Client: How does a binder grip a helical surface where greasy side chains are interspersed with charges? My target is SycD/LcrH, a type III secretion chaperone from Gammaproteobacteria.

Target: MTTTEKADQTPATPEDLLDFFASGGAIRDLRAISDESIEAMYSMAYSLYESGKYQDAHKVFQFLCYLDHYQSKYFIGLGACRQMMKQYQLAIDAFSYASVLDANDPRPPFYGAECHLALGNLKEAESGFTAAIHWANENQEYQSLKQHAEQKLRVVTATLKKQEDVK

Starting minibinder, 81 residues: MSKKDEIEIFEEILEQVEEDKDLTKLIAKFVKKALEEPDKLSPEEKVALIMLIRAMLLADNWPDDAEDFIKSAKEIIKKSS

This is the structural model for those sequences.
């Protein structure tokens, strides 16, 4: 495998570009950008997020999502930035796409449900927390998230029942 | 990674985003055209192109003169199950 083959694979016509993406290609493959450079950008976005610089982290995650639209963790990062900037519907859209990319990850439905709560969408939040519990399953990595989702689900379900009982 | 290195990388990213906006518009234009003739696409190709459009809308890296395309892309996404 060589860098020359990637450069030679650059589409020469609009039809070549279409065929490339229709076959599952991503822009990072057109740009011949190294895995090391991608990981450095991801590390920087994560560091900016942890430092509370959500707008800057958001810009880096936007670029990562553009470069590799098949990598779910970039869209989780994008959504998390939007959630912290209180752009809840935009965060939900990013988490929804991340769920399509990795259906076994309980994080997108959990964080999406939190965004729905912030918007007052109780039924959607109930659905998201339920999905997060299901996908967390017995995975040790996600048992803390599962417990938080169960706690939030109980509150949401009780609130929905209270609203039905009153009117 | 040092704070100075982070700033330099961030500035390089901003430059790359600006340089890629015309490519993004070109990609979106041809993907939209292909999705208007879905019978010529395999189910896998259609999914790949719809995912690309969804991702481009989410990344929000559009040139200023892309409003008509953005509107059309949102309609395509809405129509796809």
């Amino acid at each position: 495998m060589t860098t020359t083959e990637k450069a030679d694979q650059t589409p020469a016509t609009p039809e070549d570009l279409l065929d490339f993406f229709a076959s599952g290609g991503a822009i990072r493959d057109l740009r011949a950008i190294s895995d090391e450079s991608i990981e450095a950008m991801y590390s920087m976005a994560y560091s900016l997020y942890e430092s509370g610089k959500y707008q800057d982290a958001h810009k880096v995650f936007q670029f990562l999502c553009y470069l590799d639209h098949y990598q779910s963790k970039y869209f989780i990062g994008l959504g998390a930035c939007r959630q912290m900037m209180k752009q809840y519907q935009l965060a939900i859209d990013a988490f929804s796409y991340a769920s399509v990319l990795d259906a076994n990850d309980p994080r997108p439905p959990f964080y999406g449900a939190e965004c729905h709560l912030a918007l007052g969408n109780l039924k959607e939040a109930e659905s998201g927390f339920t999905a997060a519990i299901h996908w967390a399953n017995e995975n040790q990595e996600y048992q803390s998230l599962k417990q938080h989702a169960e706690q939030k689900l109980r509150v949401v379900t009780a609130t929905l029942k209270k609203q039905e009982d009153v009117k | 990674m040092s704070k100075k290195d982070e700033i330099e990388i961030f500035e390089e990213i901003l430059e790359q985003v600006e340089e890629d906006k015309d490519l993004t518009k070109l990609i979106a234009k041809f993907v939209k055209k292909a999705l208007e003739e879905p019978d010529k696409l395999s189910p896998e190709e259609k999914v790949a192109l719809i995912m690309l459009i969804r991702a481009m809308l989410l990344a929000d890296n559009w040139p200023d003169d892309a409003e008509d395309f953005i509107k059309s892309a949102k309609e395509i996404i809405k129509k796809s199950s």

Consultant: It has to cover nonpolar patches without stranding polar groups away from water. Every structure and outcome here is a computational prediction, with no assay behind it.

Client: Take L14Y, in the binder's first helix. Leu14 only grazes target Lys59.

Consultant: Predicted affinity rises, and this mutant becomes the baseline. Tyr14 rests against target Lys59 and Phe63, probably because its ring spans a gap that leucine leaves open. Other contacts along the helix shift too, with binder Glu6 gaining a hydrogen bond to target Ser43.

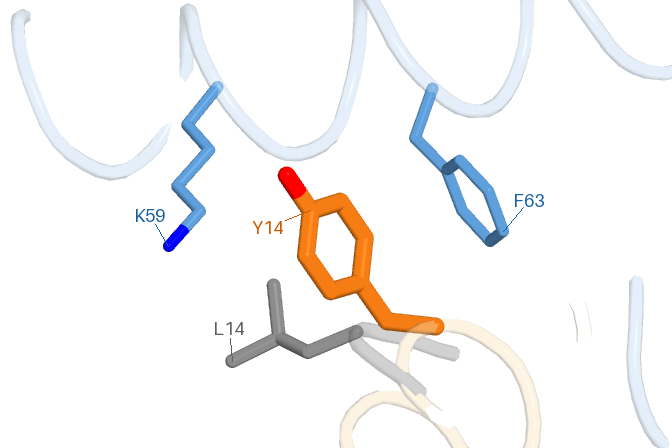
L14Y beside target Lys59 and Phe63, with the old binder overlaid on the new pose, the old side chain gray, the new one orange and target residues blue. In every panel, a dashed line is a polar contact in that particular model; some don't hold up in repeat predictions, and the text doesn't count them.

Client: What about I27L+L58I+N61I? Ile27, in helix two, touches target Leu17 and Ile27. Leu58, in helix three, meets target Phe75, Asp93, Ala94 and Tyr97, and loop residue Asn61 meets target Tyr66.

Consultant: Predicted binding is stronger, so all three carry forward. Leu27 touches target Leu17 and Phe21, Ile58 keeps leucine's partners, and Ile61 spreads across target Gln62, Phe63 and Tyr66. Replacing an amide with hydrocarbon beside aromatic rings plausibly helps, though no mutation is isolated.

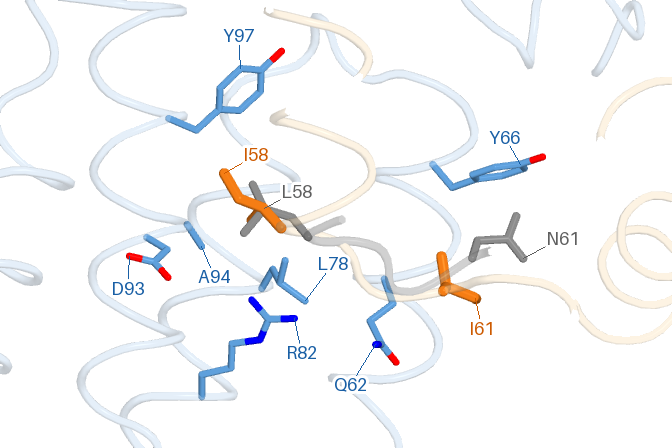
L58I+N61I with target Gln62, Tyr66, Arg82, Asp93, Ala94 and Tyr97.

Client: And Q16M+I58W? Gln16 has no lasting target contact. Ile58 sits among those same partners, its backbone hydrogen-bonded to target Arg82.

Consultant: Predicted affinity falls sharply. Met16 reaches target Ile33, but Trp58 loses target Phe75 and Ala94 while keeping the backbone bond. The indole may be too bulky for that recess.

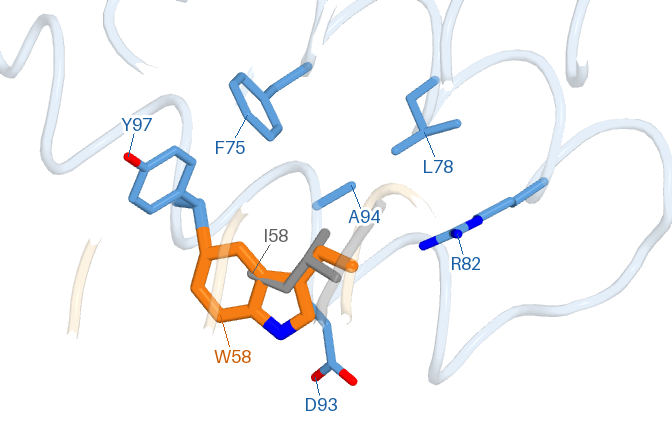
I58W with target Phe75, Arg82, Asp93, Ala94 and Tyr97.

Client: How does L26M+E44K+L52V fare? Leu26 lies along target Thr13, Pro14 and Leu17, Glu44 skims target Ala22, and Leu52 touches target Phe21 and His69.

Consultant: Predicted binding is essentially unchanged, and the baseline stays. Met26 adds target Ala12, Lys44 settles against target Ala22, and Val52 keeps leucine's partners. The nonpolar swaps seem to preserve the existing fit.

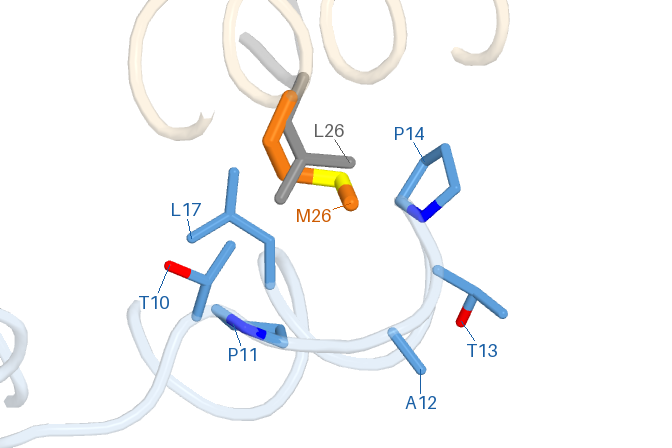
L26M along the target stretch from Thr10 to Pro14, with Leu17.

Client: Consider K33N+I58W. Lys33 forms a salt bridge with target Glu15, and Ile58 occupies its recess by target Phe75.

Consultant: This one has much weaker predicted binding. Asn33 gives up the salt bridge, and Trp58 again misses target Phe75 and Ala94. That repetition casts suspicion on tryptophan, although it comes with another mutation both times.

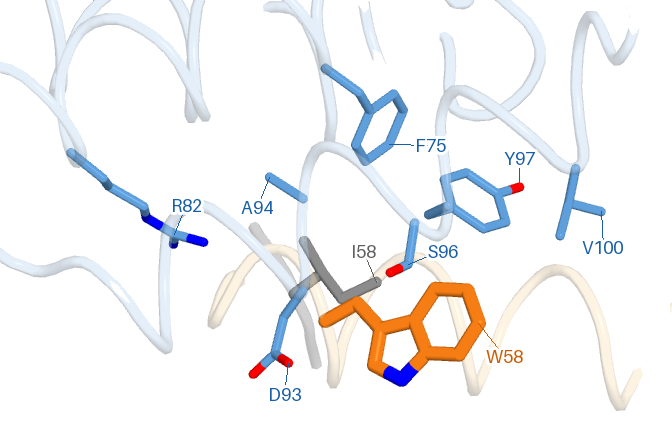
I58W with target Phe75, Arg82, Asp93, Ser96, Tyr97 and Val100.

Client: What of E6T+Q16E+L26M? Glu6 touches target Ala40 and Met44 and hydrogen-bonds to Ser43. Gln16 has no regular partner, and Leu26 lies by target Thr13, Pro14 and Leu17.

Consultant: Predicted affinity falls. Thr6 lacks the hydrogen bond, Glu16 remains unpartnered, and Met26 touches only target Ala12 and Leu17. Binder Phe10 also leaves target Lys59, so a loosened first helix may contribute.

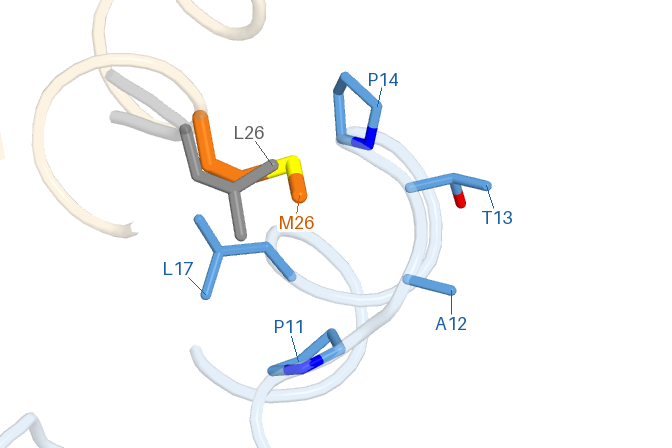
L26M with target Pro11, Ala12, Thr13, Pro14 and Leu17.

Client: Then K3R+E6I? Lys3 brushes target Ser47, and Glu6 has its bond to target Ser43.

Consultant: The predicted loss of affinity is large. Arg3 finds no stable partner, while Ile6 retains target Ala40 and Met44 but cannot hydrogen-bond through its side chain. Binder Phe10 again leaves target Lys59. Position 6 may need a polar tip, though Arg3 could share the blame.

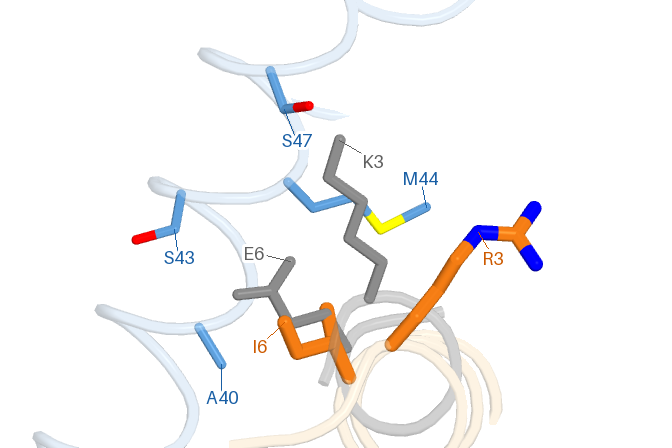
K3R+E6I with target Ala40, Ser43, Met44 and Ser47.

Client: How about V17F+L52Q+R54G? Val17 touches target Phe63 and Tyr66, and Leu52 target Phe21 and His69. Arg54 leans on target Tyr97 and hydrogen-bonds to Ser96.

Consultant: Binding is predicted to be weaker. Phe17 trades target Tyr66 for Ile27, Arg31, Ile33 and Leu67, and Gln52 hydrogen-bonds to target His69, but Gly54 loses both partners. Glycine also tends to destabilize helices, which could outweigh the added contacts.

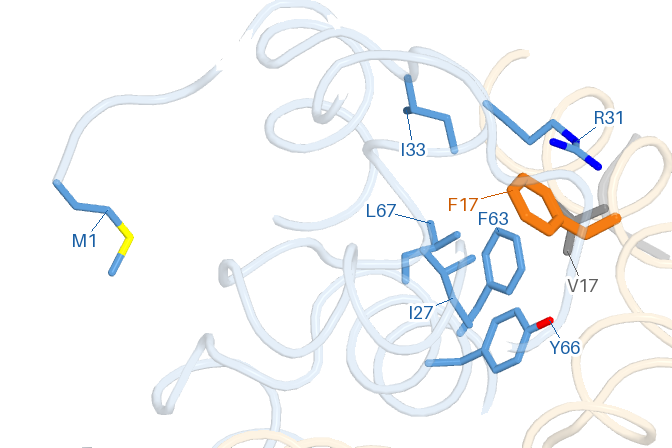
V17F with target Ile27, Arg31, Ile33, Phe63, Tyr66 and Leu67.

Client: And E6K+L26H? Glu6 bonds to target Ser43, and Leu26 covers target Thr13, Pro14 and Leu17.

Consultant: Predicted affinity drops. Lys6 keeps a hydrogen bond to target Ser43, so that bond alone is no guarantee. His26 bonds to the backbone of target Pro11 but leaves Thr13 and Pro14. Either the charge reversal or the lost nonpolar cover could be responsible.

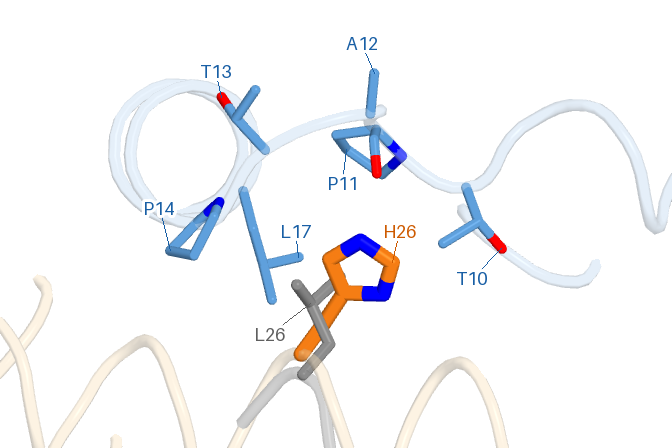
L26H with target Thr10, Pro11, Thr13, Pro14 and Leu17.

Client: What does I7L do? Ile7 touches target Met44.

Consultant: Predicted binding holds about level, so isoleucine stays. Leu7 meets the same methionine, whose flexible side chain presumably accommodates either shape.

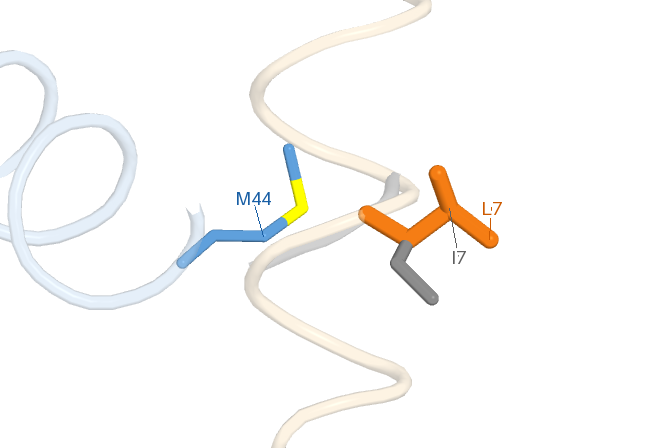
I7L beside target Met44.

Client: Now L52N+R54M. Leu52 sits against target Phe21 and His69, and Arg54 against target Ser96 and Tyr97.

Consultant: Here predicted binding is far weaker. Asn52 hardly reaches leucine's partners, and Met54 has no consistent contact. Helix three appears to lose two footholds together, and their costs cannot be separated.

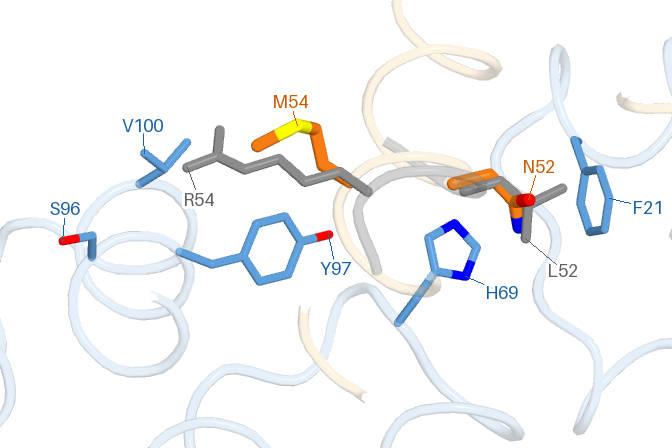
L52N+R54M with target Phe21, His69, Ser96, Tyr97 and Val100.

Client: And A59E? The backbone of Ala59 hydrogen-bonds to target Gln62.

Consultant: Predicted affinity falls steeply. Glu59 loses that bond and only brushes target Gln62 and Arg82, while binder Met56 leaves target Tyr66. There is probably too little room for a long, charged side chain, even with an arginine nearby.

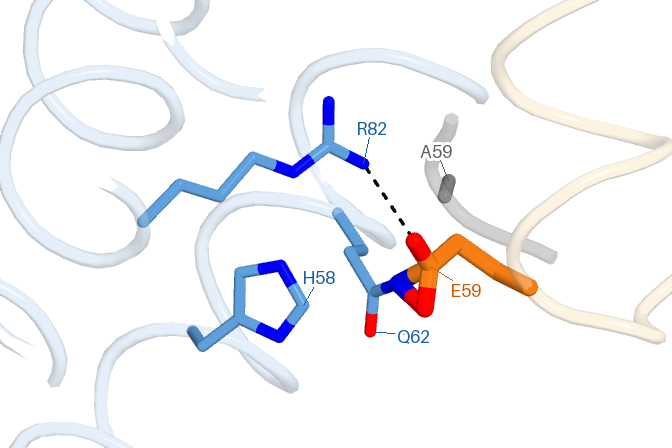
A59E with target His58, Gln62 and Arg82, the old binder overlaid on the new pose.

Client: What happens with K29L+A48V? Lys29 scarcely contacts target Pro14, and Ala48 touches target Phe21 and Ala22.

Consultant: Predicted affinity rises, making this the baseline. Leu29 sits against target Pro14, and Val48 adds target Leu18 to alanine's partners. Both plausibly bury more of the target's nonpolar N-terminal helix, though their shares are unknown.

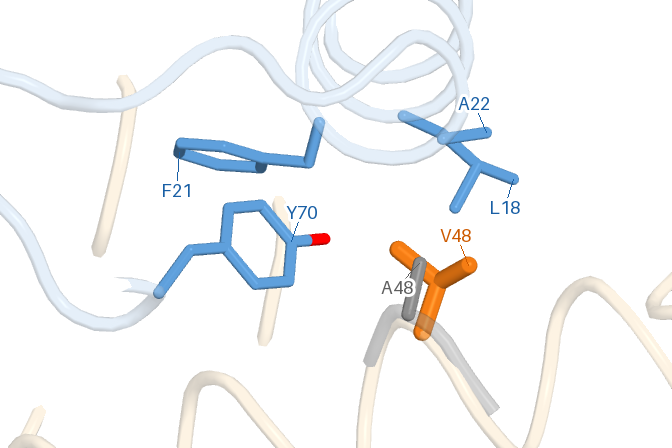
A48V with target Leu18, Phe21, Ala22 and Tyr70.

Client: How does L26Q+R54H compare? Leu26 now touches target Pro11, Thr13, Pro14 and Leu17, and Arg54 rests on target Tyr97.

Consultant: It is weaker in predicted binding. Gln26 exchanges all that packing for a hydrogen bond to the backbone of target Pro11, and His54 scarcely reaches target Tyr97. An exposed hydrogen bond competes with water, so it probably repays little of the lost burial.

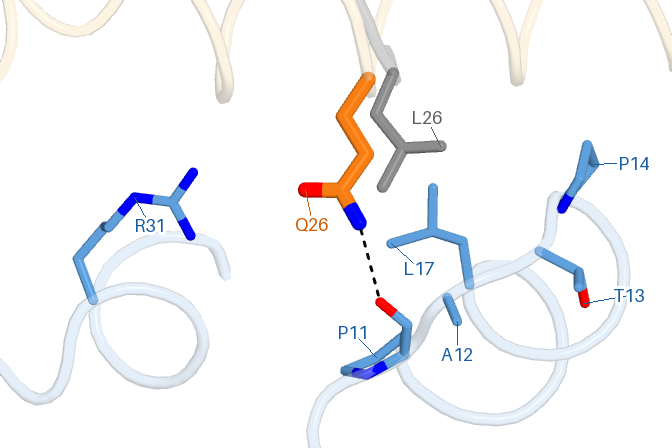
L26Q with target Pro11, Ala12, Thr13, Pro14 and Leu17.

Client: And F30M+M56I? Phe30 covers target Pro14, Leu17, Leu18 and Phe21, while Met56 touches target Ile27 and Tyr66.

Consultant: Predicted affinity hardly moves, and neither mutation is kept. Met30 preserves the ring's partners, and Ile56 holds target Tyr66 but not Ile27. Hydrophobic bulk seems to matter more than aromaticity at position 30.

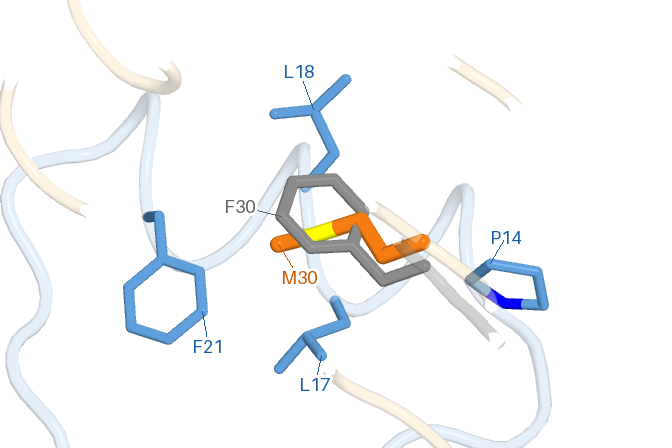
F30M with target Pro14, Leu17, Leu18 and Phe21.

Client: What about I58E? Ile58 nestles among target Phe75, Asp93, Ala94 and Tyr97, with its backbone bonded to target Arg82.

Consultant: Predicted binding is much weaker. Glu58 gains a salt bridge to target Arg82 and a backbone bond to target Gln62, yet abandons the recess. A carboxylate is likely unwelcome among nonpolar groups and beside target Asp93, and the ion pair apparently cannot compensate.

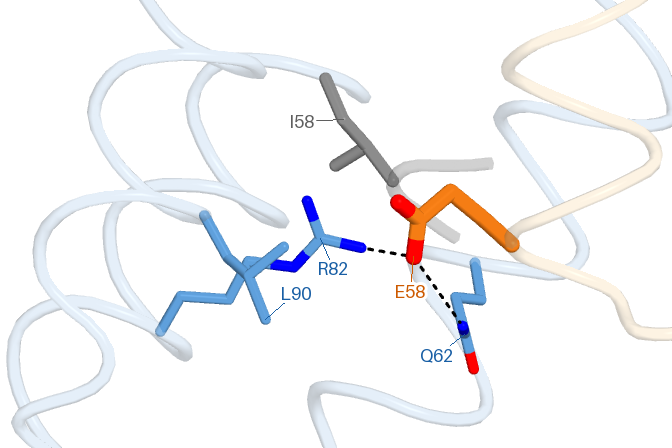
I58E with target Gln62, Arg82 and Leu90, the old binder overlaid on the new pose.

Client: And I9L+E19G? Ile9 touches target Ser37 and Ala40, while Glu19 has no persistent target contact.

Consultant: Predicted affinity falls a long way. Leu9 keeps only target Ser37, and binder Glu6 loses target Ala40 and Ser43. Gly19 remains unpartnered but may fray the end of helix one. Either mutation could unsettle that helix.

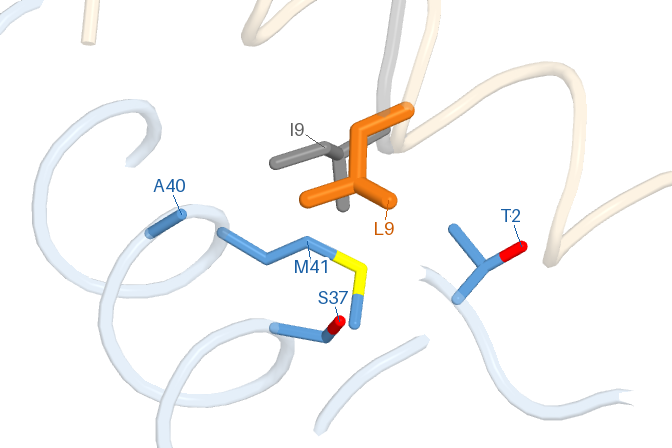
I9L with target Thr2, Ser37, Ala40 and Met41.

Client: Which design comes out best overall?

Consultant: The one carrying L14Y+I27L+K29L+A48V+L58I+N61I. Its predicted binding is far stronger than the starting design's, and its interface is modelled with confidence.

Final sequence: MSKKDEIEIFEEIYEQVEEDKDLTKLLALFVKKALEEPDKLSPEEKVVLIMLIRAMLIADIWPDDAEDFIKSAKEIIKKSS

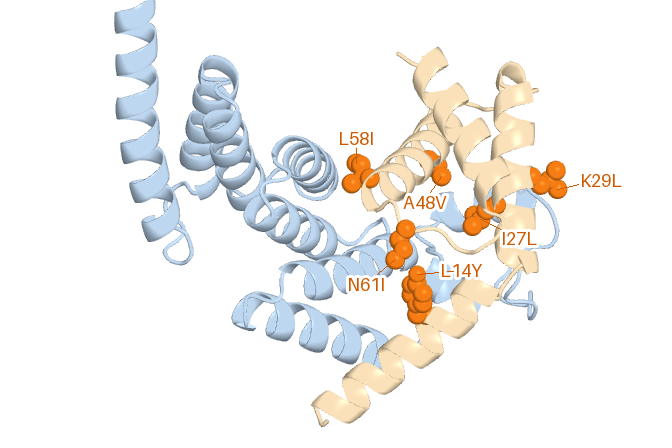
The final complex, with the target pale blue, the binder pale orange and side chains that differ from the start as orange spheres.

Client: So what does this target want?

Consultant: The predictions favor nonpolar cover over three areas. Binder Phe10, Ile13, Tyr14, Val17 and Ile61 surround target Phe63, with the clearest evidence for tyrosine over leucine at 14. Binder Leu26, Leu27, Leu29, Phe30, Val48 and Leu52 cover the target helix from Pro14 to Ala22, where similar hydrophobic side chains often seem interchangeable. The recess by target Phe75 and Tyr97 suits isoleucine or leucine at binder position 58, with a small alanine beside it at 59.

Around those areas, the predictions favor keeping binder Glu6 by target Ser43 and binder Arg54 on target Tyr97, although that evidence comes from combined mutations. They argue most directly against glutamate at 58 or 59. More tentatively, they disfavor tryptophan at 58, polar residues at 26 or 52, and glycine in the helices.